Editing a nanobody against the toxin RelE

The target is the addiction module toxin RelE: MELESTPVFDKDVKRLDRSERKLLQELLEKIQQQPEAGKPMEHHANVFSKRTEHRRVVYQVKQQEGKILLLLYKNRDEAYEELRKMKL

The starting nanobody, numbered sequentially along its chain: EVQLAESGGGLVEPGGSLRLSCAASGRMFALLSMGWGRQAPGKQRELVATISFDGDTNYVDSVKGRFTISRDNAKNTVYLQMNSLKPEDTAVYYCNAKSKWLGPAGSDSWGQGTQVTVSS

Predicted starting complex, target first:
Amino acid sequence: MELESTPVFDKDVKRLDRSERKLLQELLEKIQQQPEAGKPMEHHANVFSKRTEHRRVVYQVKQQEGKILLLLYKNRDEAYEELRKMKL
Amino acid sequence: EVQLAESGGGLVEPGGSLRLSCAASGRMFALLSMGWGRQAPGKQRELVATISFDGDTNYVDSVKGRFTISRDNAKNTVYLQMNSLKPEDTAVYYCNAKSKWLGPAGSDSWGQGTQVTVSS
């Protein structure tokens, strides 16, 4: 499945340091290989999360389009707050 | 996908310097590996400098010590500083982006190129 991103995700990853960018790349590889192996997000169908030590990628699986939309990369509290604001 | 636009090419004398710029538009720039390739007349395009997403650089021997690749993730821009230019550096220079996740099976993206001519 092809990965896409939102402007929020792009902003979240822009200033990551070198080591965190490497960890994120490894996480995105796992998401692409097994999209539905992530933690399902409550109240949002087809939305999952997968974490590094301090942050998580929240993503939406668009099965009919063959796409995964990367929504955000934030810590737990910020991720839940930001997800509440999104109209999915 | 990623759109790449090169600038900064031109005519320069041997021993001179040029700085190429590549503006990238698109997503996840900070996670892309970037590079510069060149193609001289009658030859295949070759990568001459690369910079990984984490900042590691690599150069072919023919440009090592003379060319410097750098990136500015805040501006979605990659640079190639070319010093001590030689006639054999004459080529069209192309910006390159590589990702495991953009397009089919980790395909490369290339710009349209900028001409560099080193001549006395």

All structures and effects on binding described here come from computation, not from experiment.

The first trial makes D54Y and D56E in the nanobody's CDR2 and G103V in CDR3. Judged against the starting design, our first template, these edits are predicted to diminish binding. Asp54 and Asp56 both engage target Arg18, the latter through a salt bridge, while Gly103 grazes target Glu2. The variant has no reliable modelled placement, so disruption around Arg18 is only a guess.

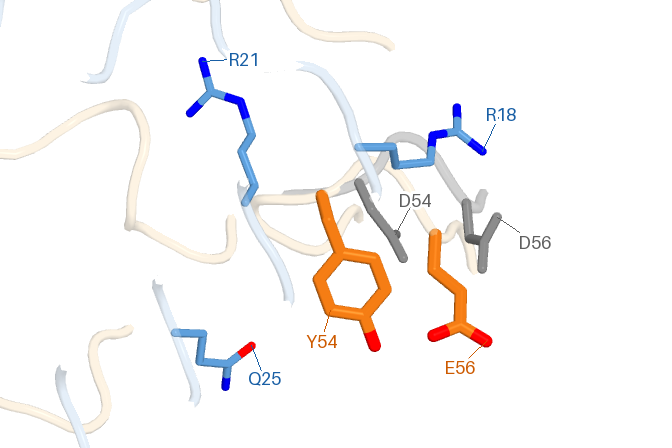
D54Y and D56E near target Arg18, Arg21 and Gln25, with old side chains gray, new ones orange and target residues blue. These views use one predicted model apiece and draw its polar contacts as dashes; only those that persist from model to model count as bonds in the text.

The next trial pairs L31V in CDR1 with F53N in CDR2, and the predicted effect on binding is negative. Leu31 rests against target Arg21 and Leu24, and Phe53 against target Arg21, Lys22 and Gln25. Both edits remove nonpolar surface, which may matter, but the variant cannot be positioned with confidence.

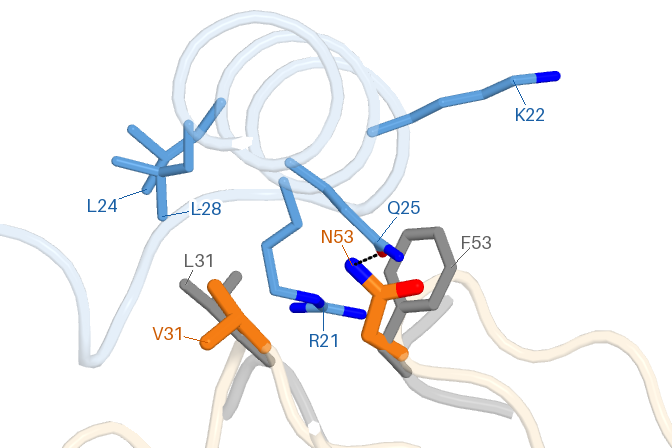
L31V and F53N beside target Arg21, Lys22, Leu24, Gln25 and Leu28.

The W101S mutant, edited in CDR3, is expected to bind less avidly than the template. Trp101 lies against target Leu3, Gln25 and Leu28, bridging a strand and a helix. No dependable complex emerges with serine, which is probably too small and polar to cover those leucines.

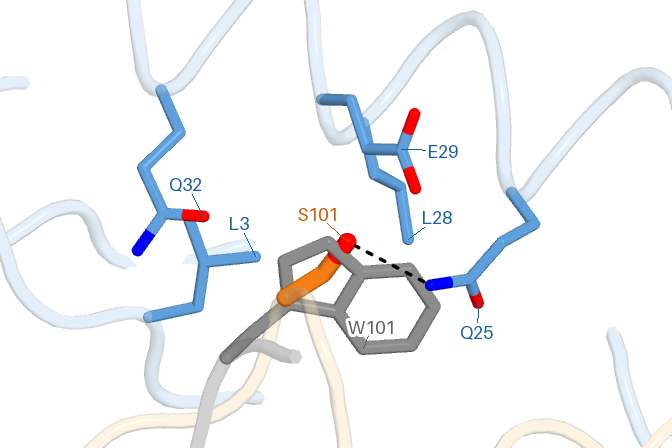
W101S with target Leu3, Gln25, Leu28, Glu29 and Gln32.

Judged against the template, K98R and W101F in CDR3 confer essentially no change in predicted binding. Neither residue at 98 touches the target consistently. Phe101 keeps the tryptophan's partners, reaches target Glu29 and forms a backbone hydrogen bond with target Leu3, although CDR1 loses some contacts. A smaller aromatic ring seems adequate here, and the template stays.

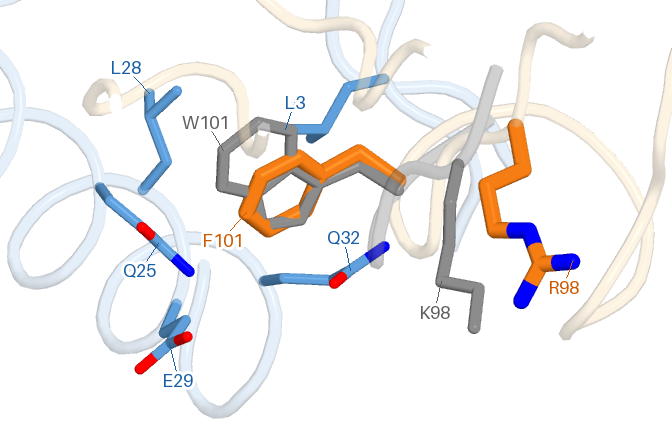
W101F and K98R, with target Leu3, Gln25, Leu28, Glu29 and Gln32.

The predicted effect of R27Y in CDR1 together with W101E is negative. In the template, Arg27 hydrogen-bonds to the backbone of target Ser5 and leans on target Asp10. The variant's placement is uncertain, but glutamate at 101 would put a negative charge beside the target's leucines and Glu29, a plausible liability.

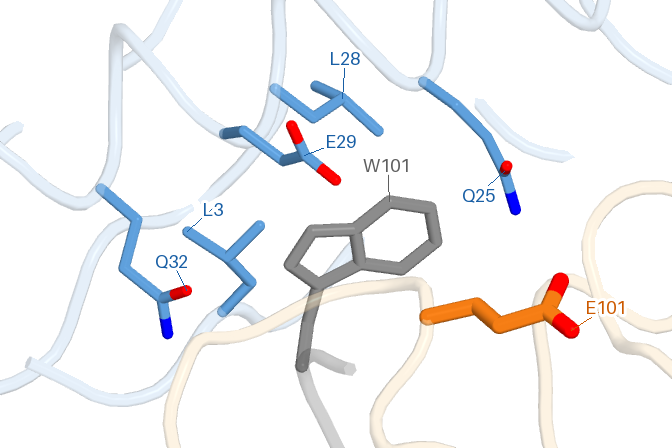
W101E laid onto the template's pose, with target Leu3, Gln25, Leu28, Glu29 and Gln32.

The F53L, W101L, G103R mutant is expected to bind much as the template does. Leu53 retains only target Arg21, Leu101 still covers target Leu3 and Leu28, and Arg103 reaches target Met1 and Glu2. Nanobody Lys100 loses its salt bridge to target Glu29. Gains and losses may cancel, and nothing is carried forward.

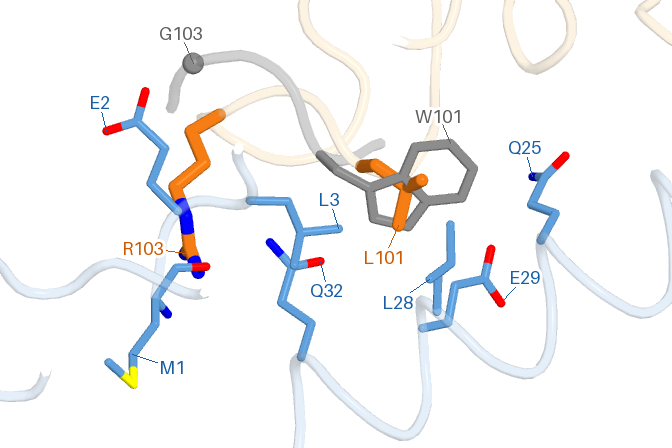
W101L and G103R near target Met1, Glu2, Leu3, Gln25, Leu28, Glu29 and Gln32.

Judged against the template, R27Q and G103N confer improved predicted binding. Gln27 only brushes target Ser5 and Asp10, while Asn103 settles against target Glu2. Elsewhere, nanobody Met28 reaches target Leu70, and the backbones of Trp101 and Leu102 gain hydrogen bonds to target Gln32 and Leu3, respectively. The loops may sit better overall, despite losing the Lys100 salt bridge and a hydrogen bond from Leu31. Both edits enter the template.

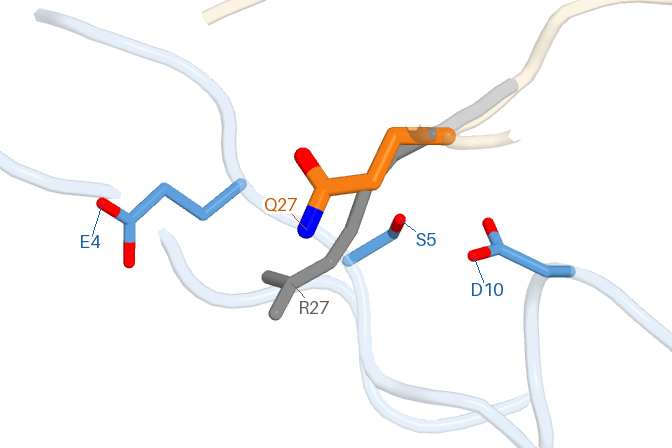
R27Q beside target Glu4, Ser5 and Asp10.

The predicted effect of L31M, G55E and L102R, one in each CDR, is positive. Met31 keeps the leucine's contacts with target Arg21 and Leu24 and also lies against Gln25. Gly55 had no stable partner, whereas Glu55 forms salt bridges with target Arg18 and Arg21. Arg102 gives up the leucine's backbone hydrogen bonds and touches the target only lightly. The new charge pairing is an attractive explanation, though no edit is isolated. All three join the template.

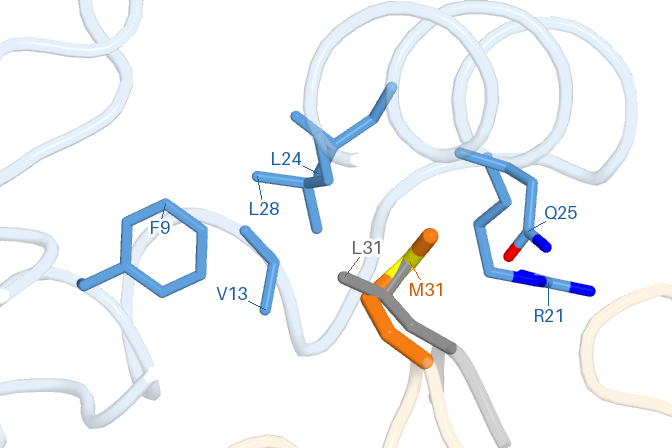
L31M among target Phe9, Val13, Arg21, Leu24, Gln25 and Leu28.

The D54Y mutant is expected to bind far less avidly than the template. Asp54 now forms a salt bridge with target Lys22. Tyrosine keeps the backbone hydrogen bond to target Arg18 and rests on Lys22 and Gln25, but cannot pair charges, and nanobody Gln27 and Ala30 lose contacts too. This single edit suggests that the basic patch favors a small acid over a bulky ring.

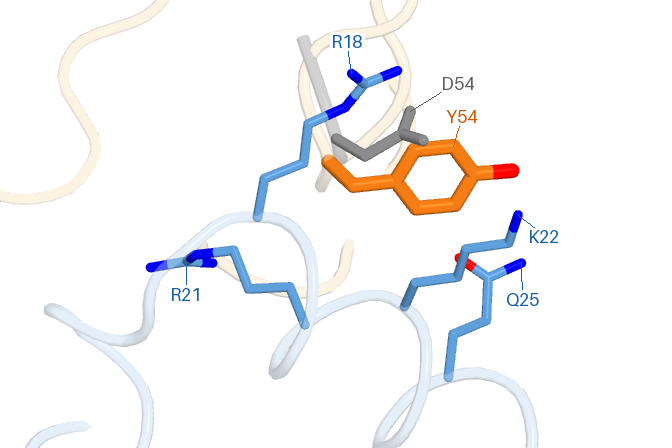
D54Y with target Arg18, Arg21, Lys22 and Gln25.

Judged against the template, Q27R, E55G and W101F confer greatly diminished predicted binding. Gln27, by now lying along target Glu4 and Ser5, gives way to an arginine that reaches target Pro7 and Asp10. Gly55 forfeits both salt bridges, and nanobody Met28 and Met31 each lose a contact. Phe101 reproduces the tryptophan's contacts, so suspicion falls mainly on the other two edits.

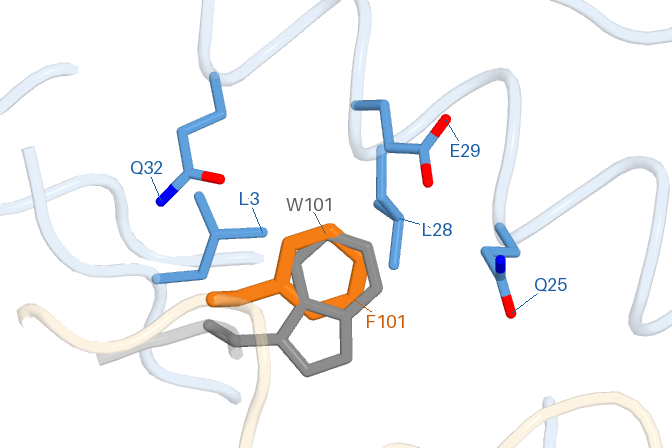
W101F against target Leu3, Gln25, Leu28, Glu29 and Gln32.

The predicted effect of A30W in CDR1 with F53T is strongly negative. Ala30 sits against target Val13 and Lys14, where tryptophan may not fit, and threonine brings a hydroxyl in place of the Phe53 ring. With no trustworthy model of the complex, neither idea can be checked.

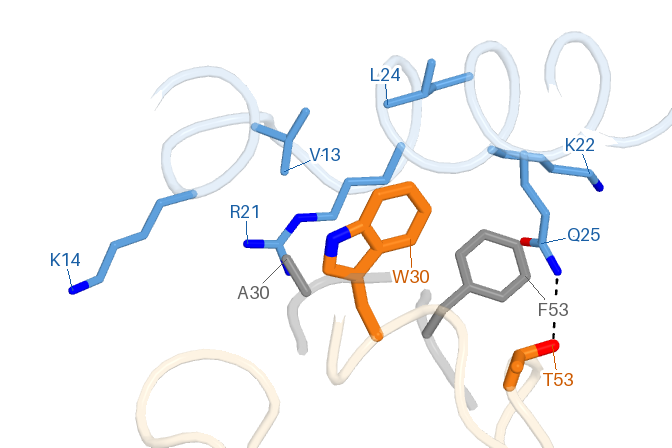
A30W and F53T near target Val13, Lys14, Arg21, Lys22, Leu24 and Gln25.

The F53D, N103I mutant is expected to bind less avidly than the template. Asp53 hydrogen-bonds to target Gln25 but loses the ring's packing along that helix. Ile103 adds contact with target Met1 and Glu2, while nanobody Gln27 and Ala30 slip from some partners. New polar bonds, including a salt bridge from Asp54 to target Arg18, apparently fail to repay the lost packing.

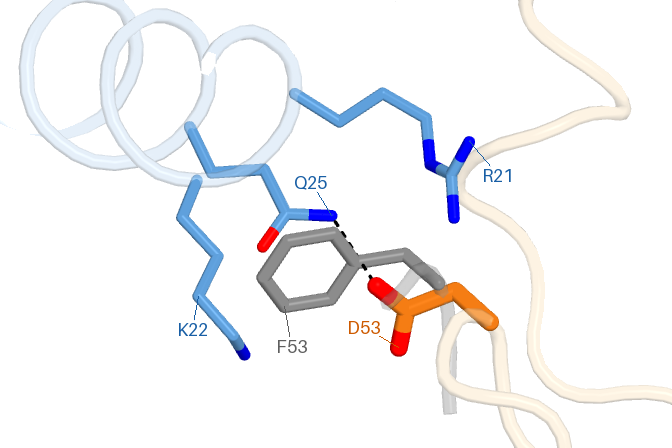
F53D beside target Arg21, Lys22 and Gln25.

Judged against the template, F53L confers about the same predicted binding. Leucine lets go of target Lys22 but still rests on Arg21 and Gln25, keeping the backbone hydrogen bond to Arg21. The position evidently does not need an aromatic ring. The template retains Phe53.

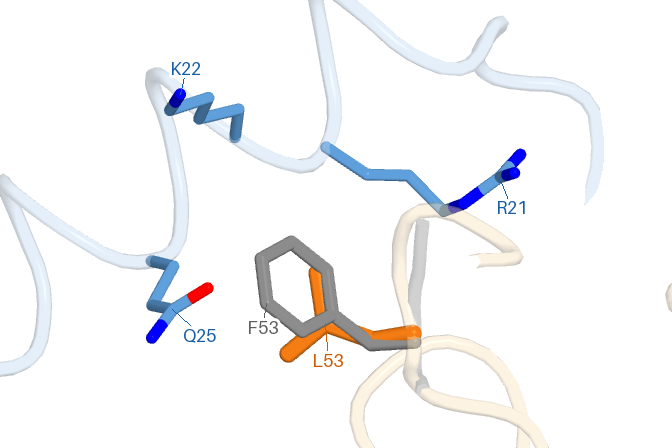
F53L beside target Arg21, Lys22 and Gln25.

The predicted effect of Q27R with W101Y is strongly negative. Arg27 touches only target Pro7, abandoning the glutamine's hold on Glu4 and Ser5. Tyr101 keeps target Leu3 and Leu28 but loses Gln25 and Glu29. Both sites give up contacts, so either edit could be responsible.

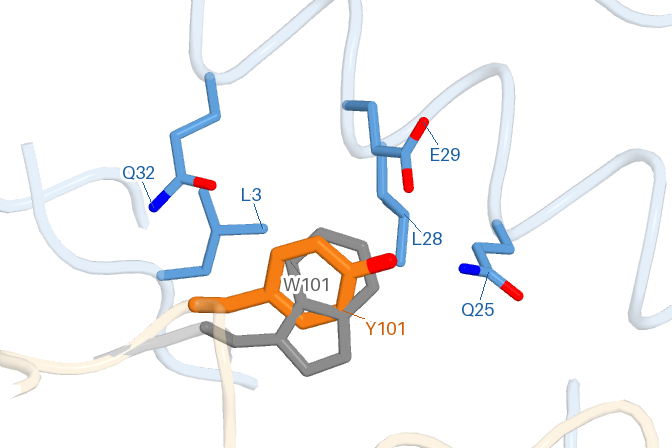
W101Y with target Leu3, Gln25, Leu28, Glu29 and Gln32.

The K100N mutant, edited in CDR3, is expected to bind less avidly than the template. Lys100, whose salt bridge to target Glu29 is present again in this template, becomes a short, neutral residue that merely skims target Gln32. Neighboring Trp101 also loses target Leu28. The lysine probably both supplies a charge and steadies the loop.

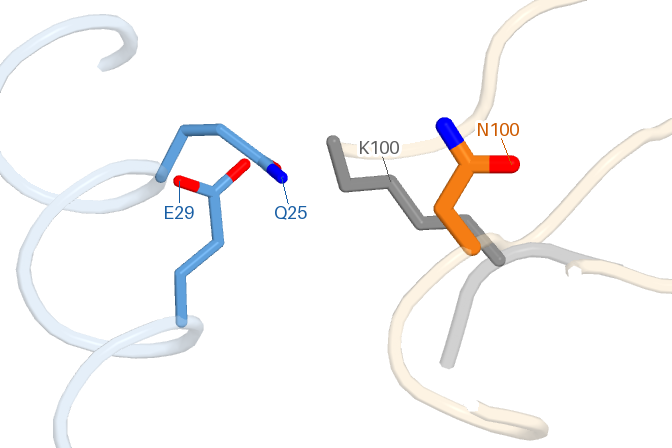
K100N near target Gln25 and Glu29.

Judged against the template, F53K, K100R and N103I confer greatly diminished predicted binding. Lys53 still lies on target Arg21 and Gln25 but adds positive charge to a basic patch, and nanobody Glu55 loses its bridge to Arg21. Arg100 leaves target Glu29 for Gln25, and Ile103 meets target Gln32. The blame cannot be divided, but notice that keeping a charge does not guarantee keeping its salt bridge.

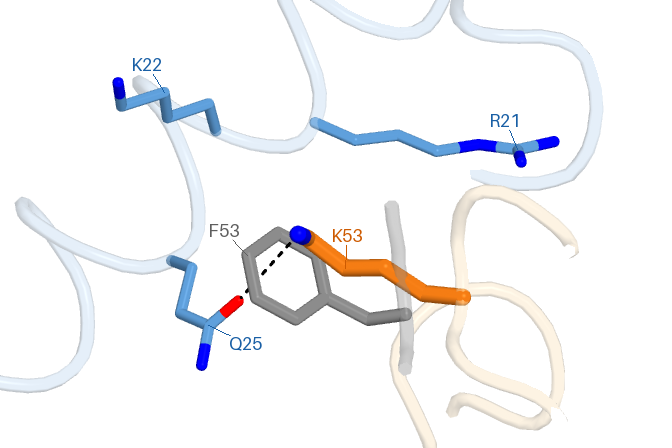
F53K beside target Arg21, Lys22 and Gln25.

The predicted effect of Q27R, M31L and W101Y is strongly negative. Arg27 gains a salt bridge to target Asp10 but lacks the hydrogen bond to Ser5. Leu31 loses the methionine's seat on target Arg21, Leu24 and Gln25, and Tyr101 again misses Gln25 and Glu29. Every return to Arg27 has fared badly, though always alongside other edits.

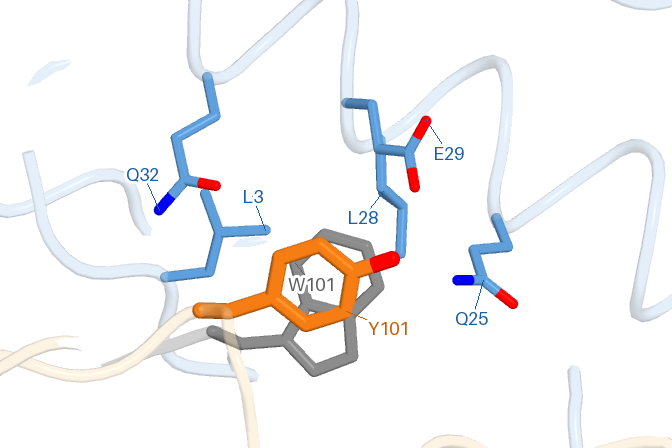
W101Y among target Leu3, Gln25, Leu28, Glu29 and Gln32.

The F53V mutant is expected to bind more avidly than the template. Valine releases target Lys22 while keeping Arg21 and Gln25, and nanobody Met31 now reaches target Leu28. Leucine had the same direct partners without any gain, so those contacts do not explain the result; perhaps the smaller side chain lets Met31 settle closer. F53V enters the template.

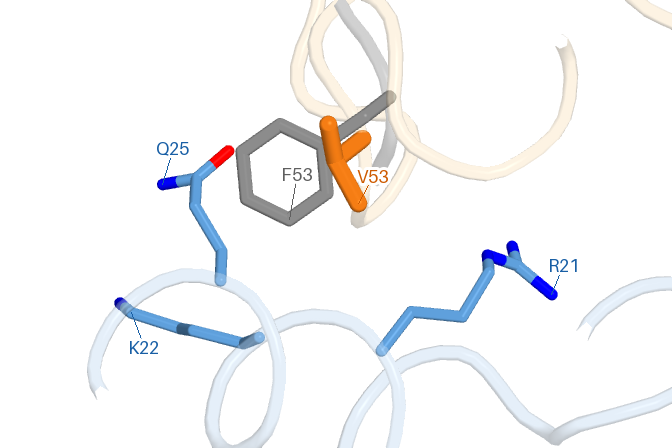
F53V beside target Arg21, Lys22 and Gln25.

Judged against the template, K100Y and R102K confer greatly diminished predicted binding. Tyr100 loses the salt bridge to target Glu29 and scarcely reaches Gln32. Arg102 pairs with target Glu2 in this template, whereas Lys102 only rests against it. Nanobody Met31 also loses target Leu28. Removing two charge pairs is the likely cost.

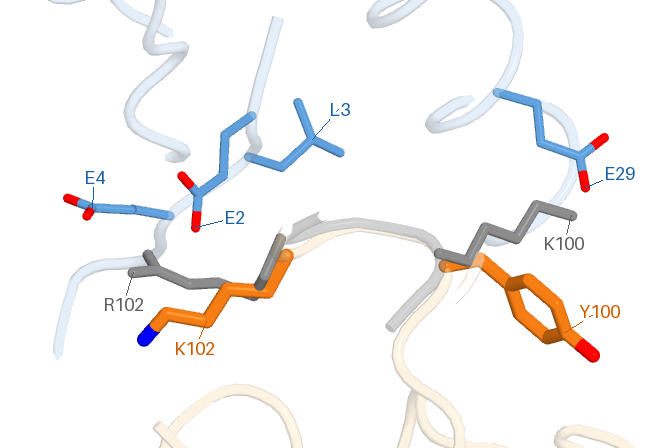
K100Y and R102K near target Glu2, Leu3, Glu4 and Glu29.

The best design overall carries R27Q, L31M, F53V, G55E, L102R and G103N. It has a confidently modelled interface and is predicted to bind far better than the starting nanobody: EVQLAESGGGLVEPGGSLRLSCAASGQMFAMLSMGWGRQAPGKQRELVATISVDEDTNYVDSVKGRFTISRDNAKNTVYLQMNSLKPEDTAVYYCNAKSKWRNPAGSDSWGQGTQVTVSS

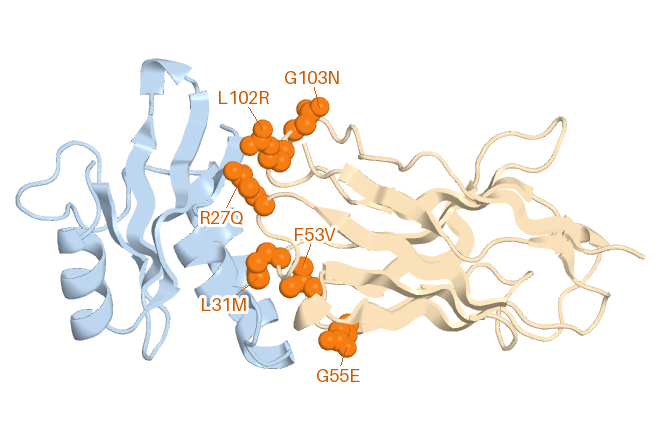
The final complex, with the target pale blue, the nanobody pale orange and side chains that differ from the start as orange spheres.

The predictions favor a binder that combines nonpolar packing with matched charges. Nanobody position 101 needs a large hydrophobic side chain over target Leu3 and Leu28: tryptophan serves, phenylalanine and leucine were tolerated in early combinations, and serine is disfavored. Methionine at 31 and a compact valine at 53 suit the target helix from Arg21 to Leu28. In CDR1, the favored design also has Gln27 along target Glu4 and Ser5, Met28 against target Leu70 and a small Ala30 beside target Val13.

For charge, the predictions favor acids at nanobody positions 54 and 55, facing target Arg18, Arg21 and Lys22, with Lys100 and Arg102 facing target Glu29 and Glu2. Single edits argue against tyrosine at 54 and asparagine at 100. Combined edits argue, less firmly, against restoring Arg27, enlarging Ala30, or placing polar or charged side chains at 53.